# Reading a minibinder interface, one side chain at a time

The surface covered by this binder was a largely helical face of a mobilization protein from the Rhizobium/Agrobacterium group. It mixed nonpolar side chains with many arginines and lysines, and a 91-residue minibinder lay against it using mainly its second and third helices.

Target sequence: MGQRRERTIYLRVTTEEHAAIAQAAAQAKLTVVDFTRSVALSGAGAQPYYTDEDRLLLLCLREELRAEGCNLTRVLIALNRDGRFAEAPFKADLLKMQRVIAALCVELSARAKKITPQSRRD

Starting binder: SEEENYQKAYEVALKAVKKSMKEKGIDVEDDRLEELAEYIVDNIGENVQDYKEEGEDPDDDPSFLKVMKLAYGDVVPEDDLKKVIELFKKN

Predicted starting complex, target first:
């Protein structure tokens, strides 16, 4: 059993402050409590909470970049078969592009993994 | 089986990536190394599949290994790249 939320923080807010916080929470698709806790923990240096939609976006971007990386590999093979790749002035740029795509895919996948302080693995 | 060959290829690549980063003195989190190994293996596997769909052997195209070495040789040595390619040829 992981840590349970057993402490309460009480905040008094004006009607206008409550409305602003509630609107921001709704835009993030979180409850007021979850939103407020996430923002406070971010200010304390804790990892931010990602919504399921955010995680899906990251994974979609990773898959698109992975596919482009494979397409770039196909292009590099074709260029090398033609014998023009070794002499091409853009060889280093293409290899850098390959490495950038790999690095972005790695970061997108690592960030998309679900890590919530309150979650138990199900 | 295909799943066993994929797992073996991933373990070869992961071991190589970890060793290369250690030798360079680069401190990278294990989850990033795991994702990098997965990316490299997936890229190689998809390209081997292209050869298989054309009825070709990737070993008959010297450009394939040469490009793999240029793209990934600094983190996965040539001998390990050849092992990964061979595992996907068996699929």
């Amino acid at each position: 059993m992981g840590q349970r939320r057993e402490r309460t923080i009480y905040l008094r807010v004006t009607t206008e402050e409550h409305a602003a916080i509630a609107q921001a929470a709704a835009q993030a698709k979180l409850t007021v409590v979850d939103f407020t806790r996430s923002v406070a923990l971010s200010g304390a240096g804790a990892q931010p909470y990602y919504t399921d939609e955010d995680r899906l976006l990251l994974l979609c971007l990773r898959e698109e970049l992975r596919a482009e990386g494979c397409n770039l590999t196909r292009v590099l093979i074709a260029l090398n078969r033609d014998g023009r790749f070794a002499e091409a002035p853009f060889k280093a740029d293409l290899l850098k592009m390959q490495r950038v795509i790999a690095a972005l895919c790695v970061e997108l996948s690592a960030r998309a993994k679900k890590i919530t302080p309150q979650s138990r693995r199900d | 089986s295909e799943e066993e060959n994929y797992q073996k290829a991933y373990e070869v690549a992961l071991k190589a990536v970890k060793k290369s980063m250690k030798e360079k003195g680069i401190d990278v989190e294990d989850d990033r190394l795991e994702e990098l190994a997965e990316y490299i293996v997936d890229n190689i596997g998809e390209n081997v599949q292209d050869y298989k769909e054309e009825g070709e052997d990737p070993d008959d195209d010297p450009s394939f290994l040469k490009v793999m070495k240029l793209a990934y040789g600094d983190v996965v040595p040539e001998d390990d790249l050849k092992k990964v390619i061979e595992l996907f040829k068996k699929n």

All structures and binding effects described here were inferred by computation, and none was observed experimentally. Each trial made one change to the parent, the best design up to that point, and the change was carried forward only if it improved on that parent.

## Trial 1: L70E

L70E, in binder helix 3, was predicted to improve binding. The leucine had rested against target F85. Glutamate gave that up, forming a salt bridge with target K91 and lying against target L95. It probably suited the site because its methylene groups could cover nonpolar surface while its carboxylate reached the lysine. Elsewhere, binder Y39 gained a hydrogen bond to target Q98. This design became the parent.

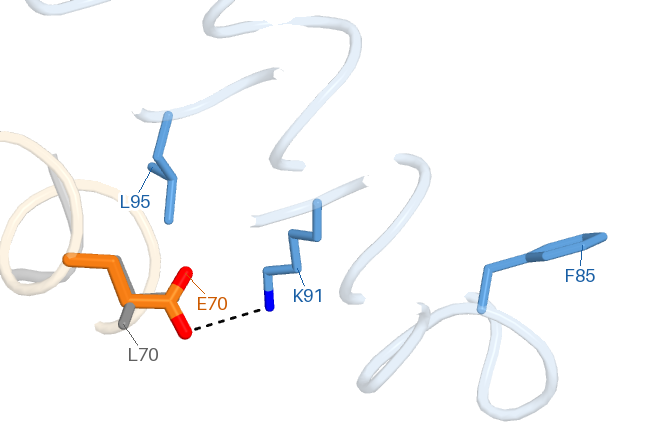
L70E beside target F85, K91 and L95, with the old side chain in gray, the new one in orange and target residues in blue. Only one of the repeated predictions is pictured each time, with dashes for its possible hydrogen bonds; some don't hold up in repeat predictions, and the text doesn't count them.

## Trial 2: S63D

Computed binding went down with S63D, in binder helix 3. Serine had hydrogen-bonded to target N80 and to the backbone of target R81. Aspartate still touched N80 but lost those bonds. A hydroxyl can both donate and accept hydrogen bonds, whereas a carboxylate only accepts, which may explain the loss.

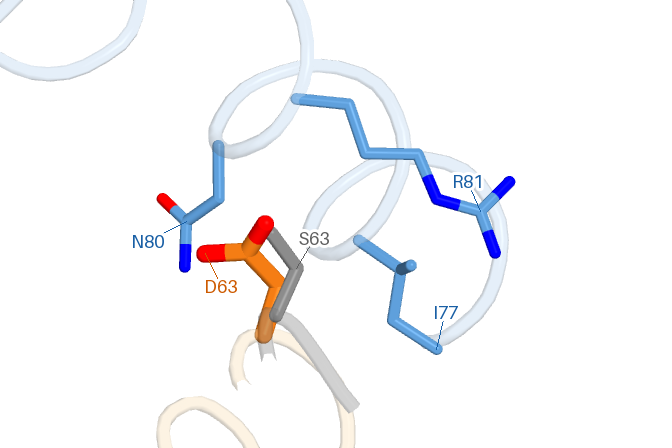
S63D with target I77, N80 and R81.

## Trial 3: Y39L

Y39L, in binder helix 2, underperformed the parent in silico. Tyrosine had spread across target R66, I101, A102 and C105 and hydrogen-bonded to target Q98. Leucine no longer reached I101 or Q98. New contacts elsewhere, including a salt bridge from binder E35 to target R62, did not compensate, suggesting that the ring's reach and its hydroxyl were useful here.

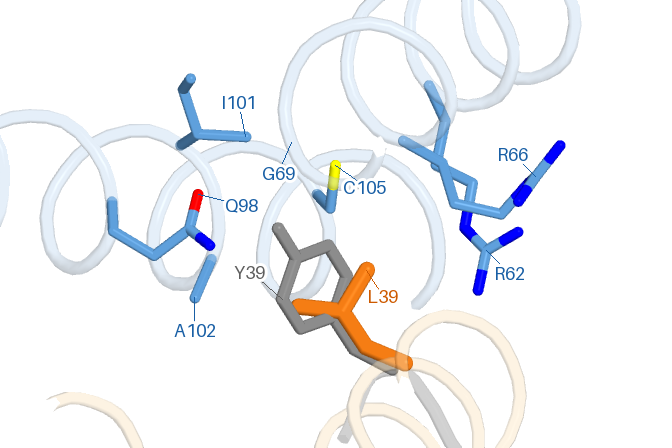
Y39L among target R66, Q98, I101, A102 and C105.

## Trial 4: K66E

Reversing a charge in binder helix 3 with K66E left computed binding about level. Lysine had formed a salt bridge with target E87 but also sat near the positive target K91. Glutamate lost both the attraction and the repulsion and hydrogen-bonded to target N80, while binder Y39 lost its bond to target Q98. The gains and losses may have cancelled.

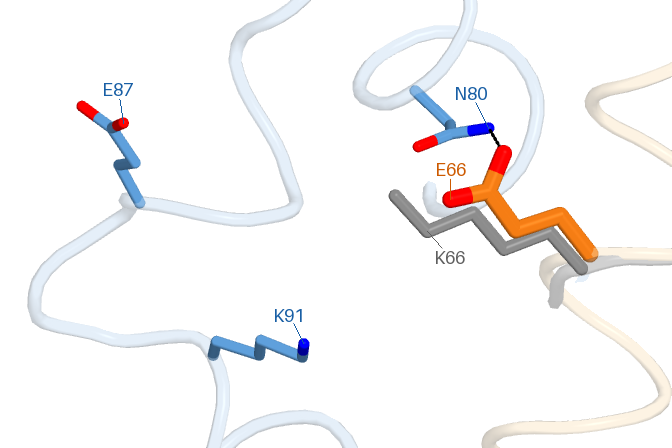
K66E near target N80, E87 and K91.

## Trial 5: E46D

E46D, in binder helix 2, was computed to be neutral. Like glutamate, the shorter aspartate formed a salt bridge with target R66 and lay against target C70. The acid apparently had enough reach at either length.

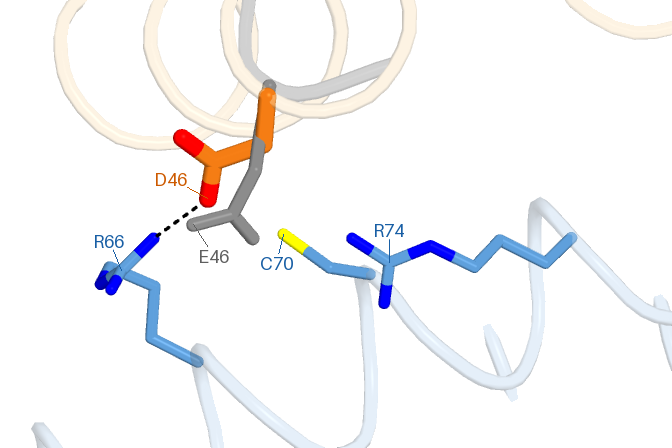
E46D with target R66, C70 and R74.

## Trial 6: E38G

E38G was expected neither to help nor to hurt. This glutamate in binder helix 2 had only grazed target R62 and K113, and glycine made no lasting contact. An acid near basic residues need not contribute much if it never pairs with them firmly.

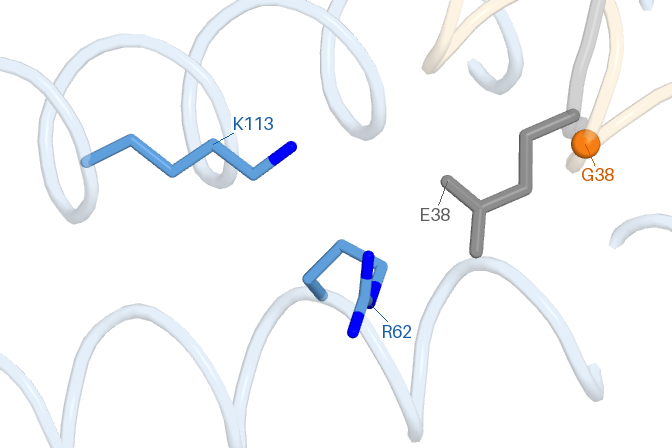
E38G near target R62 and K113.

## Trial 7: D42F

With D42F, also in binder helix 2, the design performed about as well as the parent in silico. Aspartate had only brushed target R66 and C70, whereas phenylalanine settled against them. However, binder E46 lost its salt bridge to target R66, so the added packing may have been offset next door.

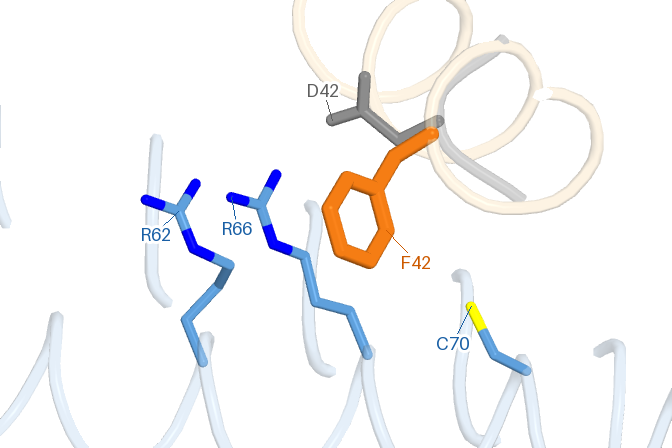
D42F beside target R62, R66 and C70.

## Trial 8: R32K

Predicted binding held steady with R32K, in binder helix 2. Arginine had lain against target V106 and A110 and formed a salt bridge with target E107, close to the positive target R111 and K114. Lysine kept V106 and the salt bridge, lost A110 and avoided those like charges. Either basic residue seemed adequate.

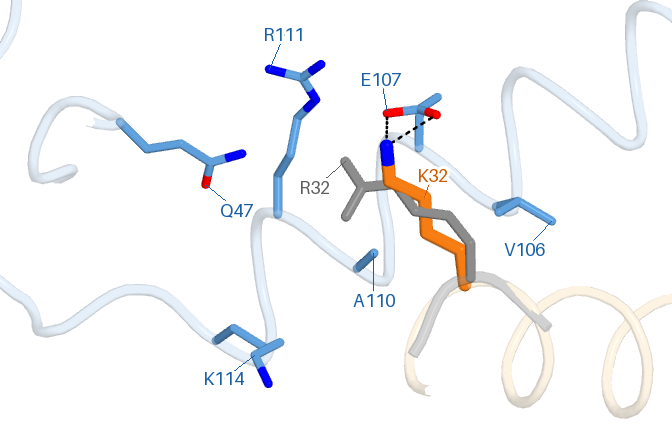
R32K with target V106, E107, A110, R111 and K114.

## Trial 9: V67F

V67F, in binder helix 3, was computed to be unfavorable. Valine had nestled against target L76, I77 and N80. Phenylalanine kept L76 and I77 and reached target L95, but it lost N80, and binder S63 lost its hydrogen bond to that asparagine. The bulky ring probably disturbed the neighboring polar contacts.

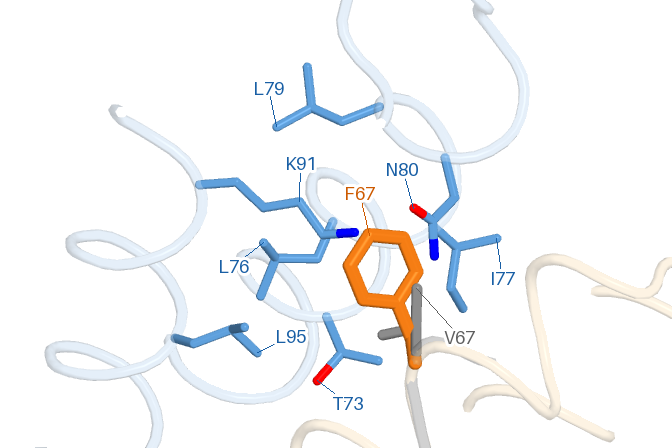
V67F among target L76, I77, N80 and L95.

## Trial 10: A71L

The design carrying A71L outperformed the parent in silico. Alanine, in binder helix 3, had scarcely reached target L95, Q98 and R99. Leucine extended far enough to press against target L76, L95 and Q98, with no contacts lost elsewhere. The likely benefit was that it filled spare room and buried nonpolar surface. This design, with E70 and L71, became the parent.

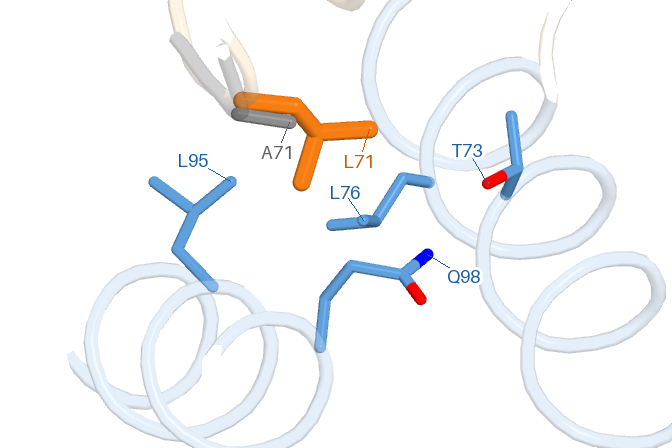
A71L with target T73, L76, L95 and Q98.

## Trial 11: E35Y

E35Y, in binder helix 2, made no clear difference to predicted binding. Glutamate had contacted target V106, S109 and K113, forming a salt bridge with the lysine. Tyrosine kept V106 and S109 and exchanged K113 for target A110. Aromatic packing may have roughly replaced the charge pair.

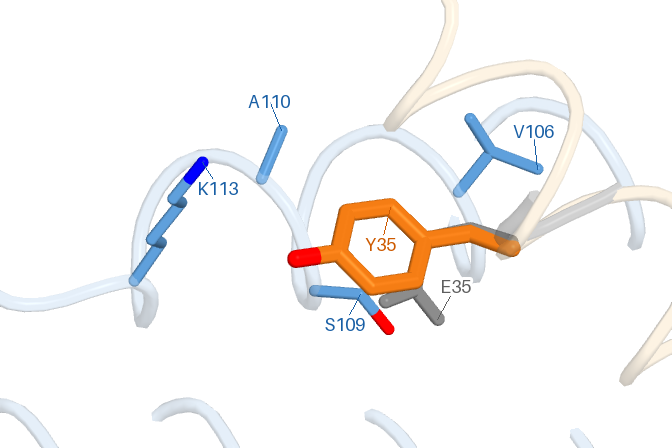
E35Y beside target V106, S109, A110 and K113.

## Trial 12: V67I

V67I matched the parent in silico. Isoleucine touched target L76, I77 and N80, just as valine had. This helix 3 position of the binder thus seemed to accept a small, branched aliphatic extension, although it had not suited a phenyl ring.

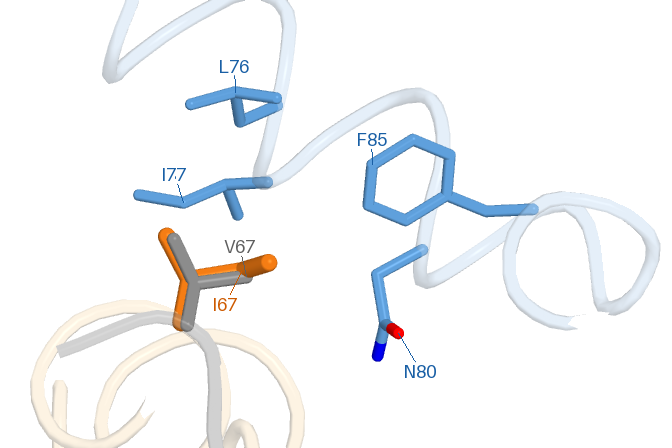
V67I with target L76, I77, N80 and F85.

## Trial 13: E46D

Tried again on the newer parent, E46D was once more computed to be neutral. Here the binder's glutamate had formed salt bridges with target R66 and R74. Aspartate kept R66 and the contact with target C70 but lost R74, suggesting that this extra pairing added little.

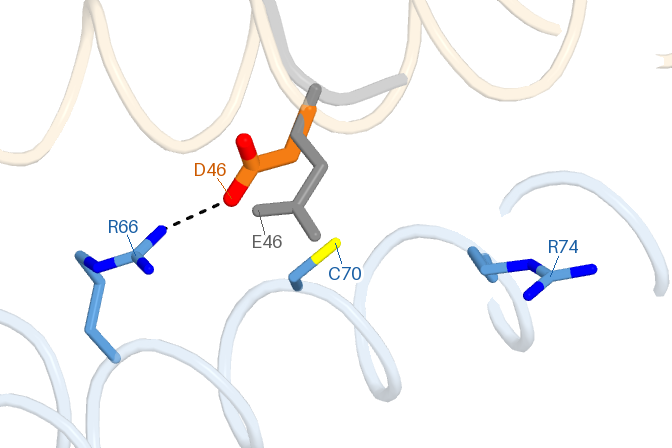
E46D on the newer parent, with target R66, C70 and R74.

## Trial 14: D31S

Computed binding was essentially unchanged by D31S, in binder helix 2. Aspartate had made only glancing contact with target A110, and serine made no persistent contact, so there was probably little to lose.

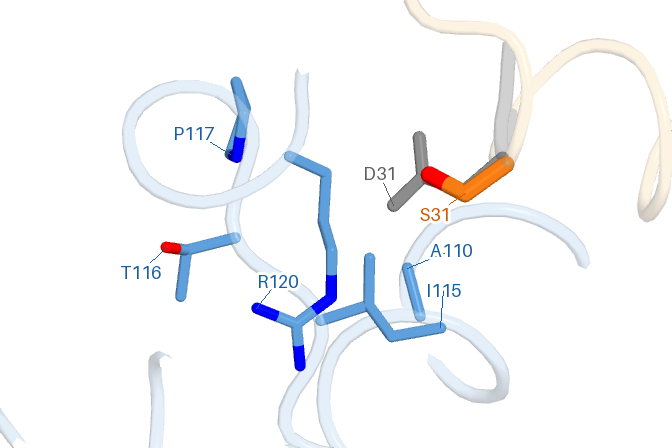
D31S near target A110, I115 and R120.

## Trial 15: D74E

D74E, in a binder loop, was predicted neither to improve nor to impair binding. Aspartate had only skimmed target R99. Despite its extra length, glutamate formed no salt bridge and found no stable partner on the target.

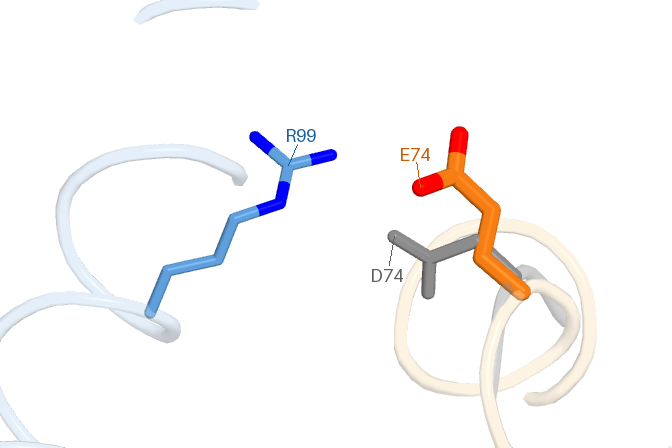
D74E near target R99.

## Trial 16: E29K

The charge reversal E29K, in another binder loop, had no evident effect on computed binding. Neither side chain stayed in contact with the target, which probably explains why the sign of the charge mattered so little.

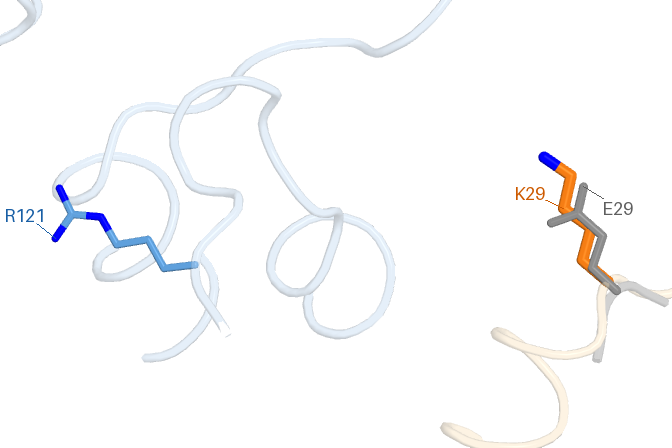
E29K with target R121.

## Trial 17: E70V

E70V was expected to hurt binding. Valine in binder helix 3 still touched target L95 but could not replace glutamate's salt bridge to target K91. Binder L71 also lost its contact with L95. As with the original leucine, a purely nonpolar residue seemed to serve less well than the acid.

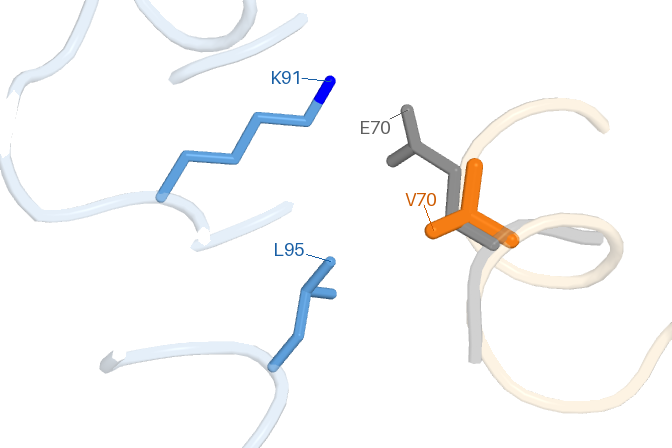
E70V beside target K91 and L95.

## Trial 18: E29S

E29S performed on a par with the parent in silico. Serine, like glutamate, had no regular contact with the target. Acidic, basic and small polar residues therefore all appeared acceptable at this binder loop position.

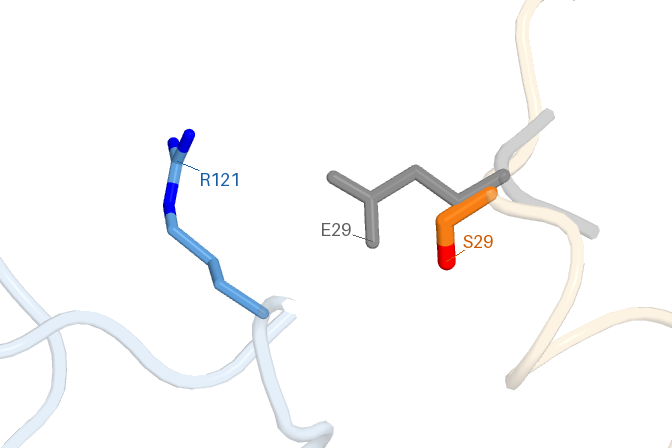
E29S with target R121.

## Trial 19: E70R

E70R was predicted to impair binding. Arginine preserved the binder's contact with target L95, but it put a positive charge beside target K91 where the salt bridge had been. Since glutamate, valine and arginine all touched L95, the negative charge was the likeliest source of glutamate's advantage.

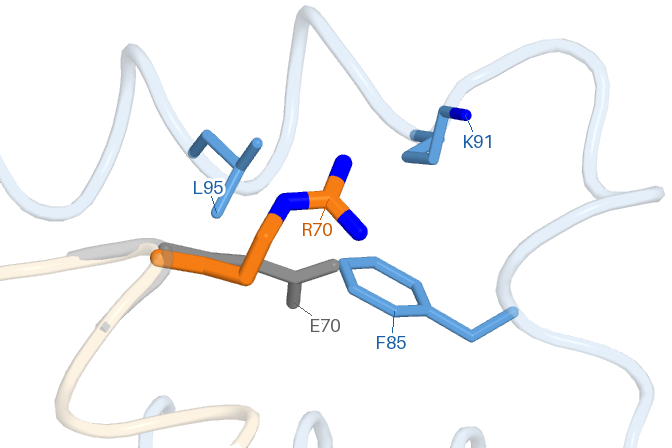
E70R with target F85, K91 and L95.

## The resulting design

The best design came from trial 10 and carried L70E and A71L. It outperformed the starting binder in silico, and its interface was predicted with confidence.

Final binder: SEEENYQKAYEVALKAVKKSMKEKGIDVEDDRLEELAEYIVDNIGENVQDYKEEGEDPDDDPSFLKVMKELYGDVVPEDDLKKVIELFKKN

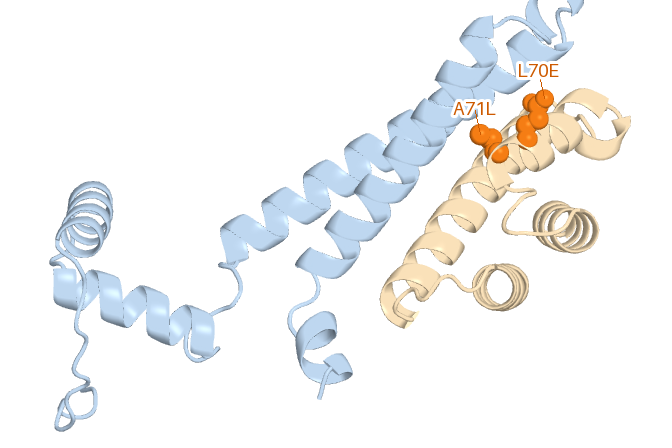
The whole final complex, with the target in pale blue, the binder in pale orange and the side chains that differ from the start as orange spheres.

## What this target wants from a binder

On binder helix 3, the predictions favored glutamate at 70 to pair with target K91, and leucine at 71 to fill the space by target L76, L95 and Q98. They also favored valine or isoleucine at 67 against target L76 and I77, and serine at 63 to hydrogen-bond with target N80 and the R81 backbone. On binder helix 2, tyrosine at 39 was preferred for reaching target I101 and Q98.

Either acid served at binder position 46 and either lysine or arginine at 32, while positions 29, 31, 35, 38, 42, 66 and 74 tolerated the changes tried. Binder N43 and N47 met target T73, and binder D50 and D61 paired with target R74 and R81, respectively, but these were never varied, so their importance remained untested.

The predictions argued against a nonpolar or positive residue at binder position 70, a bulky ring at 67, aspartate at 63 and trimming the tyrosine at 39 to leucine. Overall, they favored complementary charge and snug nonpolar packing that left the neighboring hydrogen bonds intact.